A lysine on one of the target's helices meets the binder's longest loop, pairing its positive charge with an aspartate and hydrogen-bonding to the loop's backbone. The target is a DUF2591 domain-containing protein from Massilia, and the binder is a 121-residue nanobody. All structures and binding effects here are model predictions, so experiments might tell a different story.

Target sequence: MLTIADLETLARTRLREATALFIAKEYSGSAYLSGYAVELTLKGKICMVLNWEGFPETRSEFNGLQSFKIHDLEILAFLAGLTHVLGTKYVQAWSDVTGWSPDDRYRRPGSLNAAYAKKMLAAASLLVSRL

Starting nanobody, numbered sequentially along the chain: EVQLVESGGGVVQPGGSLRLSCAASGFTFSDYFMSWVRQAPGKGPEWVSSILQIPGAAMYADSVKGRFTISRDNSKNTLYLQMNSLRPEDTALYYCARDNMEGDEFDFDYSSQGTLVTVSS

The two are predicted to dock like this:
């Protein structure tokens, strides 16, 4: 089980890692980790909404909770009750990250450019700081 | 109009400390990555440090890592650089810069005029 505090710490850690990869010109890795920072933040918000101490992480903790074993940012935002604020106050940042998927780990090296990775990093950093 | 005004430069002995400030106006400060850049006499610009919108999400050049700390106070629209264990090779004009959030890498669209830091015995 990842506590709300664990999720916040992990989200900020993913952003620092994504920034380091961006500086090293590893743009695909930077964009990949940026998306996880948003996912972790949304999972923390789901815990707040559902009054959970933390989010499931092991197979046994997901028993009876398979509907929560997801990485789709739009579904996570819906479960967190954030669809309206993300579609209005944060619409640009949200639009920039909603195409992200864990399947991005299979992208070929060099398939993403600096502008895309920076856009992901900027949007993820904004959402982590404001949500 | 975007304005960045830095302060805190001066003369200090090796091993000393200085804290630079950069006051921002004319834009939503908390939406931007911010950076410190330095230029030693007769040399080109050298990136020193950058910070994301989140306080504590910071990066440093290898030459300053462990000695310098970038920070920001979004409520005061102010960027800071704490410089400790200063060395003669840190002597430079230091300026703050706003990142062009839509360009590649750390690409600056506005910068301050600079404040001189001189480290000499």
């Amino acid at each position: 089980m990842l506590t709300i505090a664990d999720l916040e710490t992990l989200a900020r850690t993913r952003l620092r890692e994504a920034t380091a990869l961006f500086i090293a010109k590893e743009y695909s890795g930077s964009a990949y980790l940026s998306g996880y920072a948003v996912e972790l933040t949304l999972k923390g918000k789901i815990c707040m909404v559902l009054n959970w101490e933390g989010f499931p992480e092991t197979r046994s903790e997901f028993n009876g909770l398979q509907s929560f074993k997801i990485h789709d940012l739009e579904i996570l935002a819906f479960l967190a009750g954030l669809t309206h604020v993300l579609g209005t106050k944060y619409v640009q940042a949200w639009s920039d990250v909603t195409g992200w998927s864990p399947d991005d780990r299979y992208r070929r090296p060099g398939s993403l450019n600096a502008a895309y990775a920076k856009k992901m990093l900027a949007a993820a950093s904004l959402l982590v700081s404001r949500l | 109009e975007v304005q960045l005004v830095e302060s805190g430069g001066g003369v200090v002995q090796p091993g000393g400390s200085l804290r630079l400030s950069c006051a921002a106006s004319g834009f939503t400060f908390s939406d931007y990555f911010m950076s410190w850049v330095r230029q030693a006499p007769g040399k080109g610009p050298e990136w020193v440090s950058s910070i994301l919108q989140i306080p504590g999400a910071a990066m440093y050049a290898d030459s300053v890592k462990g000695r310098f700390t970038i920070s920001r106070d979004n409520s005061k629209n102010t960027l800071y650089l704490q410089m400790n264990s200063l060395r003669p090779e840190d002597t430079a004009l230091y300026y703050c810069a706003r990142d062009n959030m839509e360009g590649d890498e750390f690409d600056f669209d506005y910068s301050s005029q600079g404040t001189l830091v001189t480290v000499s015995s």

That lysine is the target's K118, and the aspartate is the binder's D99. Nearby, binder E105 reaches target K25 and Y27. Binder L52, Q53 and I54 lie along the target helix running from L121 to S129, while binder S30 and D31 meet target R130. Each trial mutates the working design, meaning the best so far, and is compared with it.

## Trial 1: positions 33 and 101

Bearing F to I at position 33 and M to G at position 101, the binder is predicted to bind with about unchanged strength. I33 keeps the phenylalanine's contact with target A122 but not L121, and G101 gives up the methionine's packing on A122. Binder D31 and Q53 pick up target L126, while binder E105 loses its salt bridge to target K25. Gains and losses may roughly cancel, and the starting design stays.

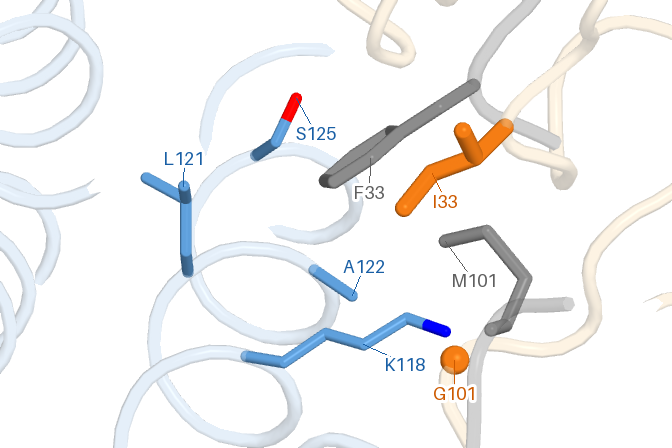
F to I at position 33 and M to G at position 101, with old side chains gray, new ones orange, and target K118, L121, A122 and S125 blue. Only one of the repeated predictions is pictured each time, with dashes for its possible hydrogen bonds; some don't hold up in repeat predictions, and the text doesn't count them.

## Trial 2: positions 105 and 107

If E to W at position 105 and D to F at position 107 are made, the binder is expected to bind worse. E105 bonds to target K25, Y27 and K118, whereas D107 only grazes K118. The variant cannot be placed reliably, but trading acids for aromatic rings plausibly suits this lysine-bearing patch poorly.

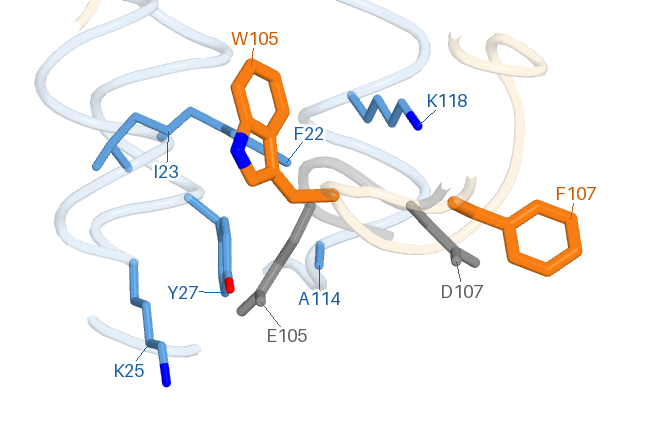
E to W at position 105 and D to F at position 107, near target K25, Y27 and K118.

## Trial 3: positions 100 and 106

Per the model, N to L at position 100 with F to P at position 106 probably impairs recognition severely. N100 hardly meets target K118, and F106 rests against target I23. No dependable structure emerges for the variant. Proline removes the aromatic ring and restricts the backbone, so it may distort the loop, though the leucine could also contribute.

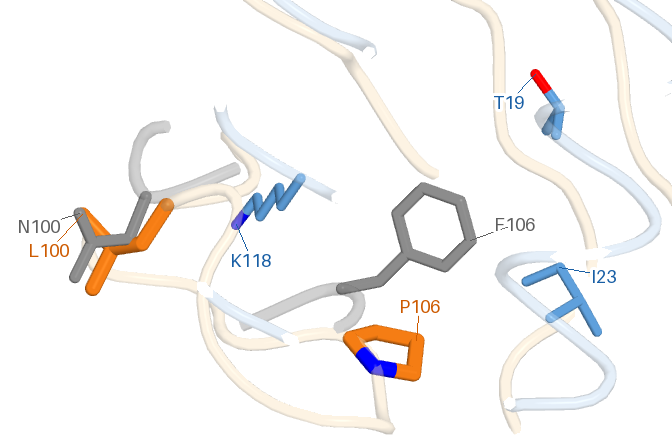
N to L at position 100 and F to P at position 106, overlaid on the earlier pose beside target T19, I23 and K118.

## Trial 4: positions 54 and 57

After I to V at position 54 and A to I at position 57, the binder is predicted to hold on more tightly than the working design. V54 keeps target V128 and S129 and adds S125, but lets go of R12 and L15. Those target residues pass to I57, where alanine only brushed target R16. The larger hydrophobic side chain probably covers surface that alanine cannot reach. Both mutations are carried forward.

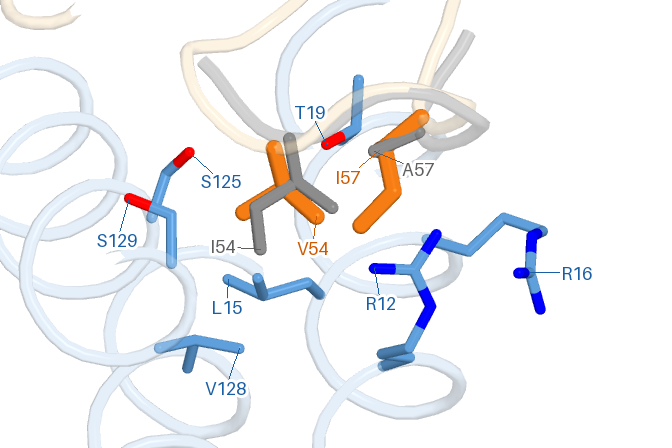
I to V at position 54 and A to I at position 57, among target R12, L15, V128 and S129.

## Trial 5: positions 52 and 54

For L to F at position 52 with V to I at position 54, the computed verdict is strongly destabilizing for binding. L52 sits against target L121 and S125, and V54 against S125, V128 and S129; the new contacts are uncertain. Since the starting design accommodates I54, suspicion falls on the rigid ring at 52, which may not fit.

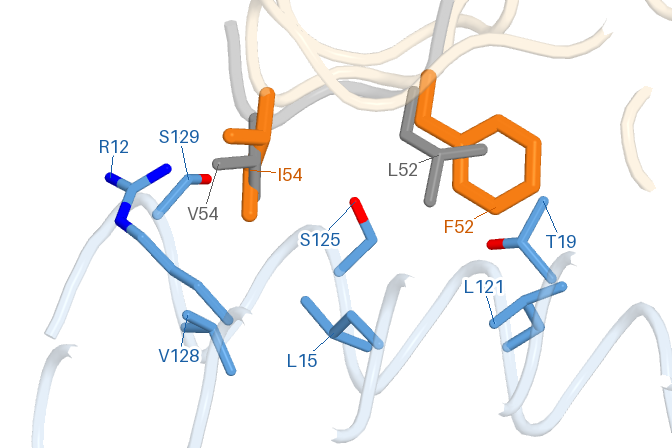
L to F at position 52 and V to I at position 54, near target L121, S125 and V128.

## Trial 6: positions 53 and 59

The variant with Q to W at position 53 and M to L at position 59 is modelled as associating far less readily. Q53 hydrogen-bonds to target S125 and the backbone of A122, while M59 lies on target T19 and I23. The model offers no trustworthy new arrangement, but bulky tryptophan is unlikely to reproduce the bonding of glutamine's slim amide.

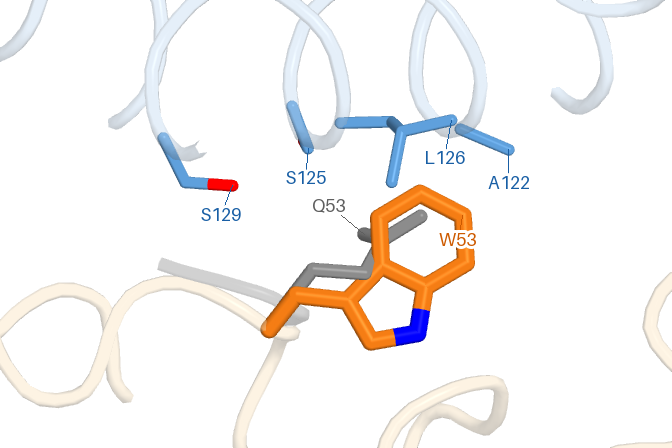
Q to W at position 53, beside target A122, S125, L126 and S129.

## Trial 7: positions 52 and 104

Bearing L to W at position 52 and D to P at position 104, the binder has much weaker predicted binding. W52 keeps target L121 and gains a hydrogen bond to T19, but leaves S125, to which binder Q53 also loses its backbone bond. P104 barely reaches target A114, where the aspartate packed. The new bond apparently cannot offset a disturbed fit at target S125, a stiffened loop, or both.

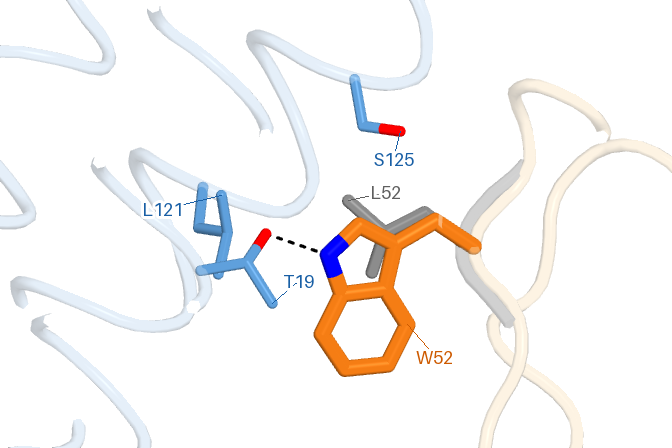
L to W at position 52, with target T19, L121 and S125.

## Trial 8: positions 101 and 104

If M to G at position 101 and D to E at position 104 are made, the binder is expected to bind better. G101 again gives up packing on target A122, and position 104 trades contact with target A114 for a hydrogen bond from its own backbone to K118. Elsewhere, binder D31, I57 and E105 gain target L126, T19 and F22, respectively. Neither new residue adds a salt bridge, so the benefit may come from how the loop settles. Both mutations join the working design.

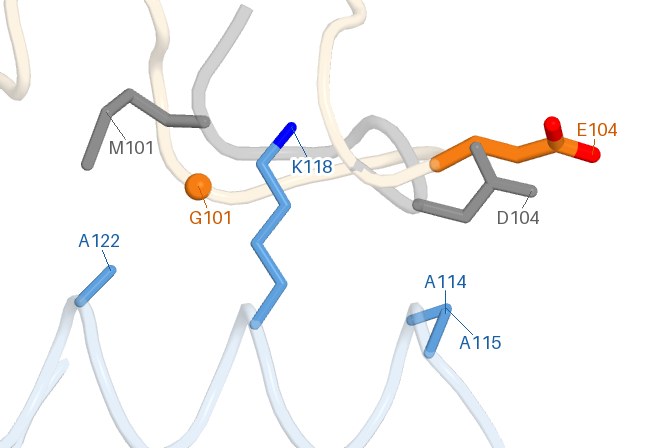
M to G at position 101 and D to E at position 104, near target A114, K118 and A122.

## Trial 9: positions 104 and 105

According to the model, E to W at position 104 with E to Q at position 105 probably harms recognition greatly. W104 finds target F22 but forfeits the backbone bond to K118. Q105 makes no lasting contact, where glutamate engaged target F22, Y27 and K118. Glutamine has nearly glutamate's shape, hinting that charge matters, although the neighbouring tryptophan might displace the loop by itself.

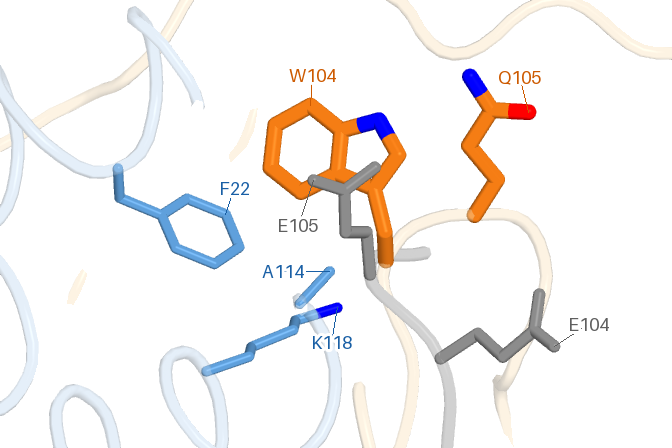
E to W at position 104 and E to Q at position 105, with the old binder overlaid on the new pose near target F22, A114 and K118.

## Trial 10: positions 59 and 105

After M to L at position 59 and E to L at position 105, the modelled grip is far looser. L59 retains target T19 and I23 but loses F22, and binder I57 slips off T19. L105 merely skims target K118, abandoning F22 and Y27. Leucine's side chain cannot accept a hydrogen bond from tyrosine, which likely explains part of the drop.

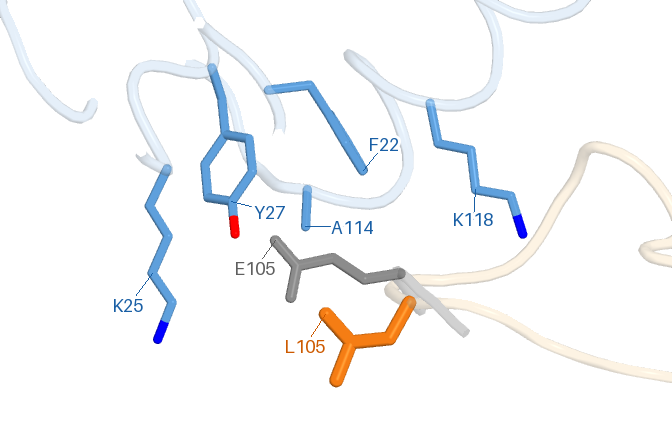
E to L at position 105, beside target F22, K25, Y27 and K118.

## Trial 11: positions 59 and 103

For M to L at position 59 with G to W at position 103, the prediction is sharply destabilizing for binding. This time L59 keeps target T19 and F22 but misses I23. W103 leans on target K118, which glycine scarcely touched, and binder E102 loses its backbone bond to that lysine. The ring may crowd the loop, but L59 is never tested alone and could share the blame.

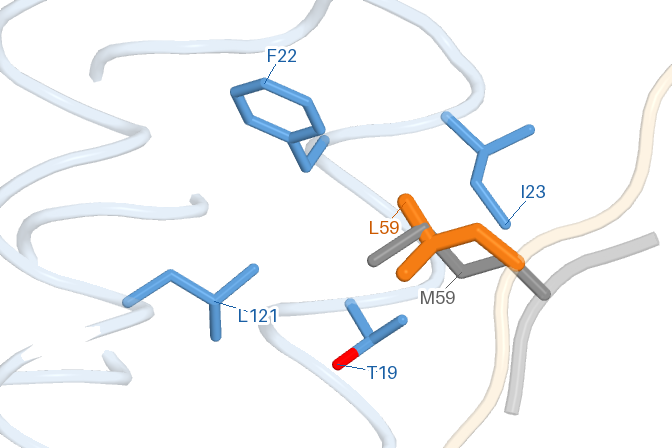
M to L at position 59, with target T19, F22, I23 and L121.

## Trial 12: positions 33 and 54

The variant with F to I at position 33 and V to I at position 54 is predicted to associate more readily than the working design. I33 holds target A122 and releases L121. I54 keeps target S129 and reaches V128, giving up the valine's contacts with S125, while binder F106 gains target I23. Better hydrophobic fit is plausible, though the contacts do not single out either mutation. Both are kept.

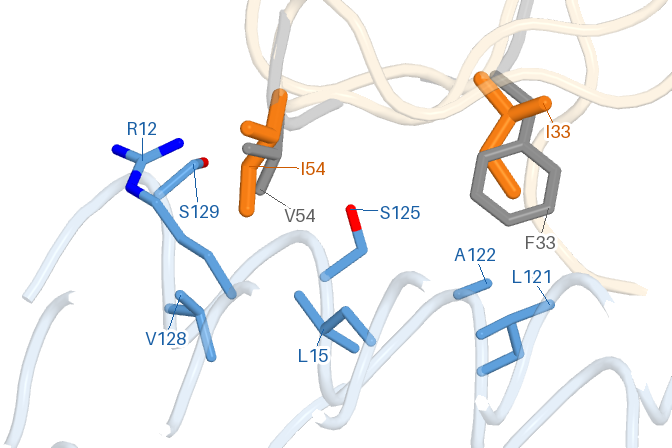
F to I at position 33 and V to I at position 54, along target L121, A122, S125, V128 and S129.

## Trial 13: positions 102 and 103

Bearing E to Y at position 102 and G to A at position 103, the binder is computed to bind less strongly. Y102 rests on target Q92, replacing glutamate's salt bridge to K119 and backbone bond to K118. A103, like glycine, hardly touches the target. Binder F106 and D107 also lose target I23 and K118, respectively. The new packing seems a poor exchange for charge pairing.

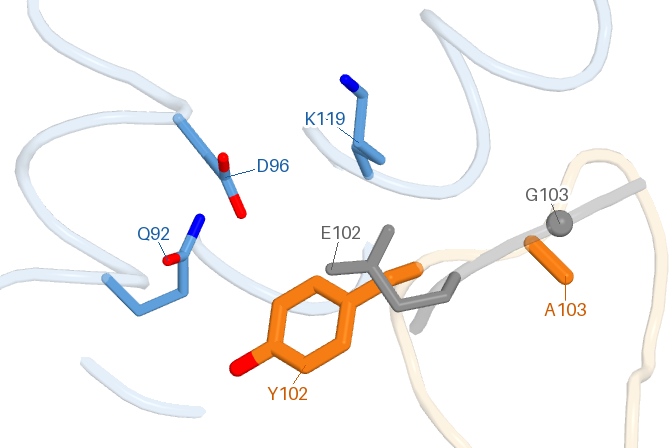
E to Y at position 102 and G to A at position 103, near target Q92, D96 and K119.

## Trial 14: positions 57 and 101

If I to L at position 57 and G to R at position 101 are made, predicted binding is far worse. L57 keeps target L15 and R16 but loses T19. Unlike glycine, R101 reaches target Q92 and forms a salt bridge with D96. Meanwhile, binder E102 and E105 lose their backbone bonds to target K118, suggesting that arginine pulls the loop out of place.

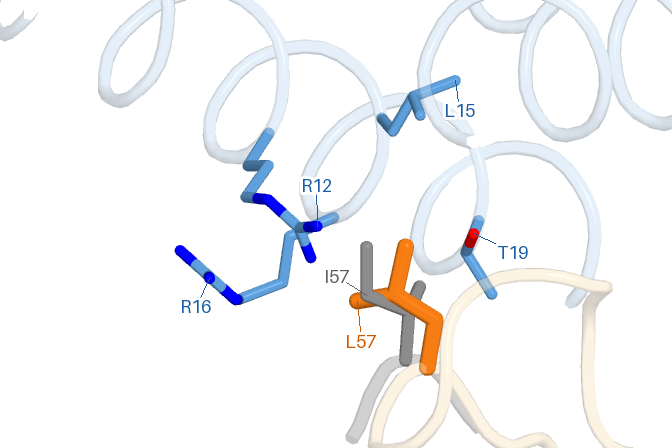
I to L at position 57, beside target R12, L15, R16 and T19.

## Trial 15: positions 57 and 105

Per the model, I to W at position 57 with E to L at position 105 probably weakens recognition drastically. I57 fits against target L15, R16 and T19, and E105 engages target F22, K25, Y27 and K118. With no reliable structure for the variant, excess bulk at 57 and lost polar bonds at 105 are only likely explanations.

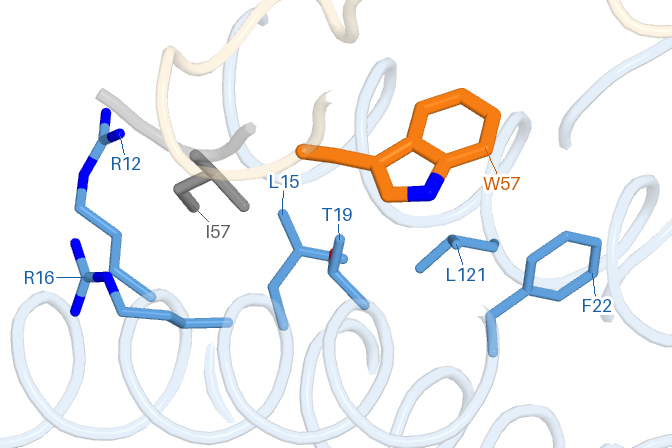
I to W at position 57, among target R12, L15, R16 and T19.

## Trial 16: positions 53 and 102

After Q to N at position 53 and E to K at position 102, the binder is expected to hold on much more loosely. The shorter N53 hydrogen-bonds to target S125 and S129 but no longer reaches L126 or the backbone of A122. K102 keeps the backbone bond to target K118, yet replaces the salt bridge to K119 with a potentially repulsive like charge. Binder D107 also loses its bond to K118.

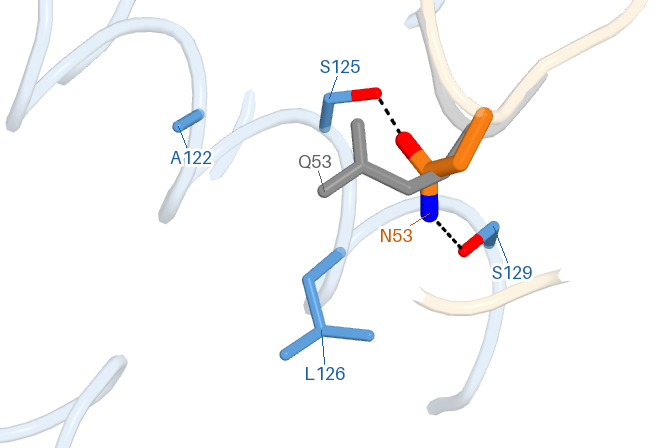
Q to N at position 53, with target A122, S125, L126 and S129.

## The resulting design

The best design overall comes from trial 12 and is predicted to bind far better than the start. It carries F to I at position 33, A to I at position 57, M to G at position 101 and D to E at position 104, with position 54 back at isoleucine.

Final sequence: EVQLVESGGGVVQPGGSLRLSCAASGFTFSDYIMSWVRQAPGKGPEWVSSILQIPGIAMYADSVKGRFTISRDNSKNTLYLQMNSLRPEDTALYYCARDNGEGEEFDFDYSSQGTLVTVSS

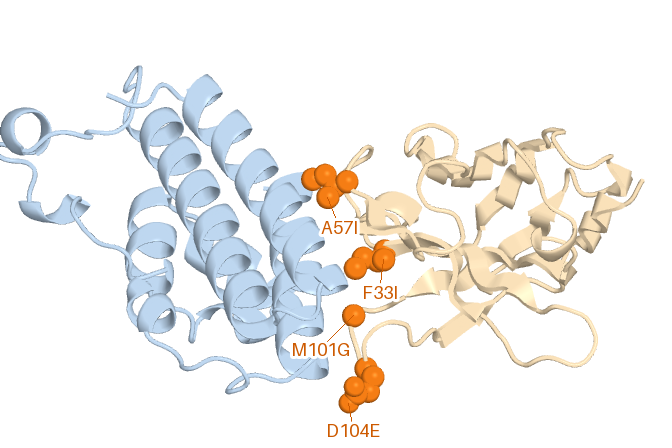
The whole final complex, with the target pale blue, the binder pale orange, and side chains that differ from the start as orange spheres.

## What this target wants

Because the mutations come in pairs, preferences at single positions are inferences. The predictions favor an acidic binder loop around target K118. Binder D99 pairs with that lysine, E102 with target K119, and E105 with target K25 and Y27, while the backbones of binder E102, E104, E105 and D107 bond to K118. Glycines at 101 and 103 appear to suit this loop, and binder F106 covers target F22 and I23.

Along the helices, the predictions favor medium-sized hydrophobic side chains: binder I33 on target A122, L52 on L121, I54 on V128, I57 on L15, and M59 on T19 and I23. Binder Q53 supplies an amide long enough to link target A122 and S125, and binder S30 and D31 hold target R130.

They disfavor aromatic bulk at binder positions 52, 53 and 57, leucine at 59, proline or tryptophan in the acidic loop, and loss of the negative charge at 102 or 105. Even a new salt bridge is unlikely to pay if it comes at the expense of the loop's bonds to target K118.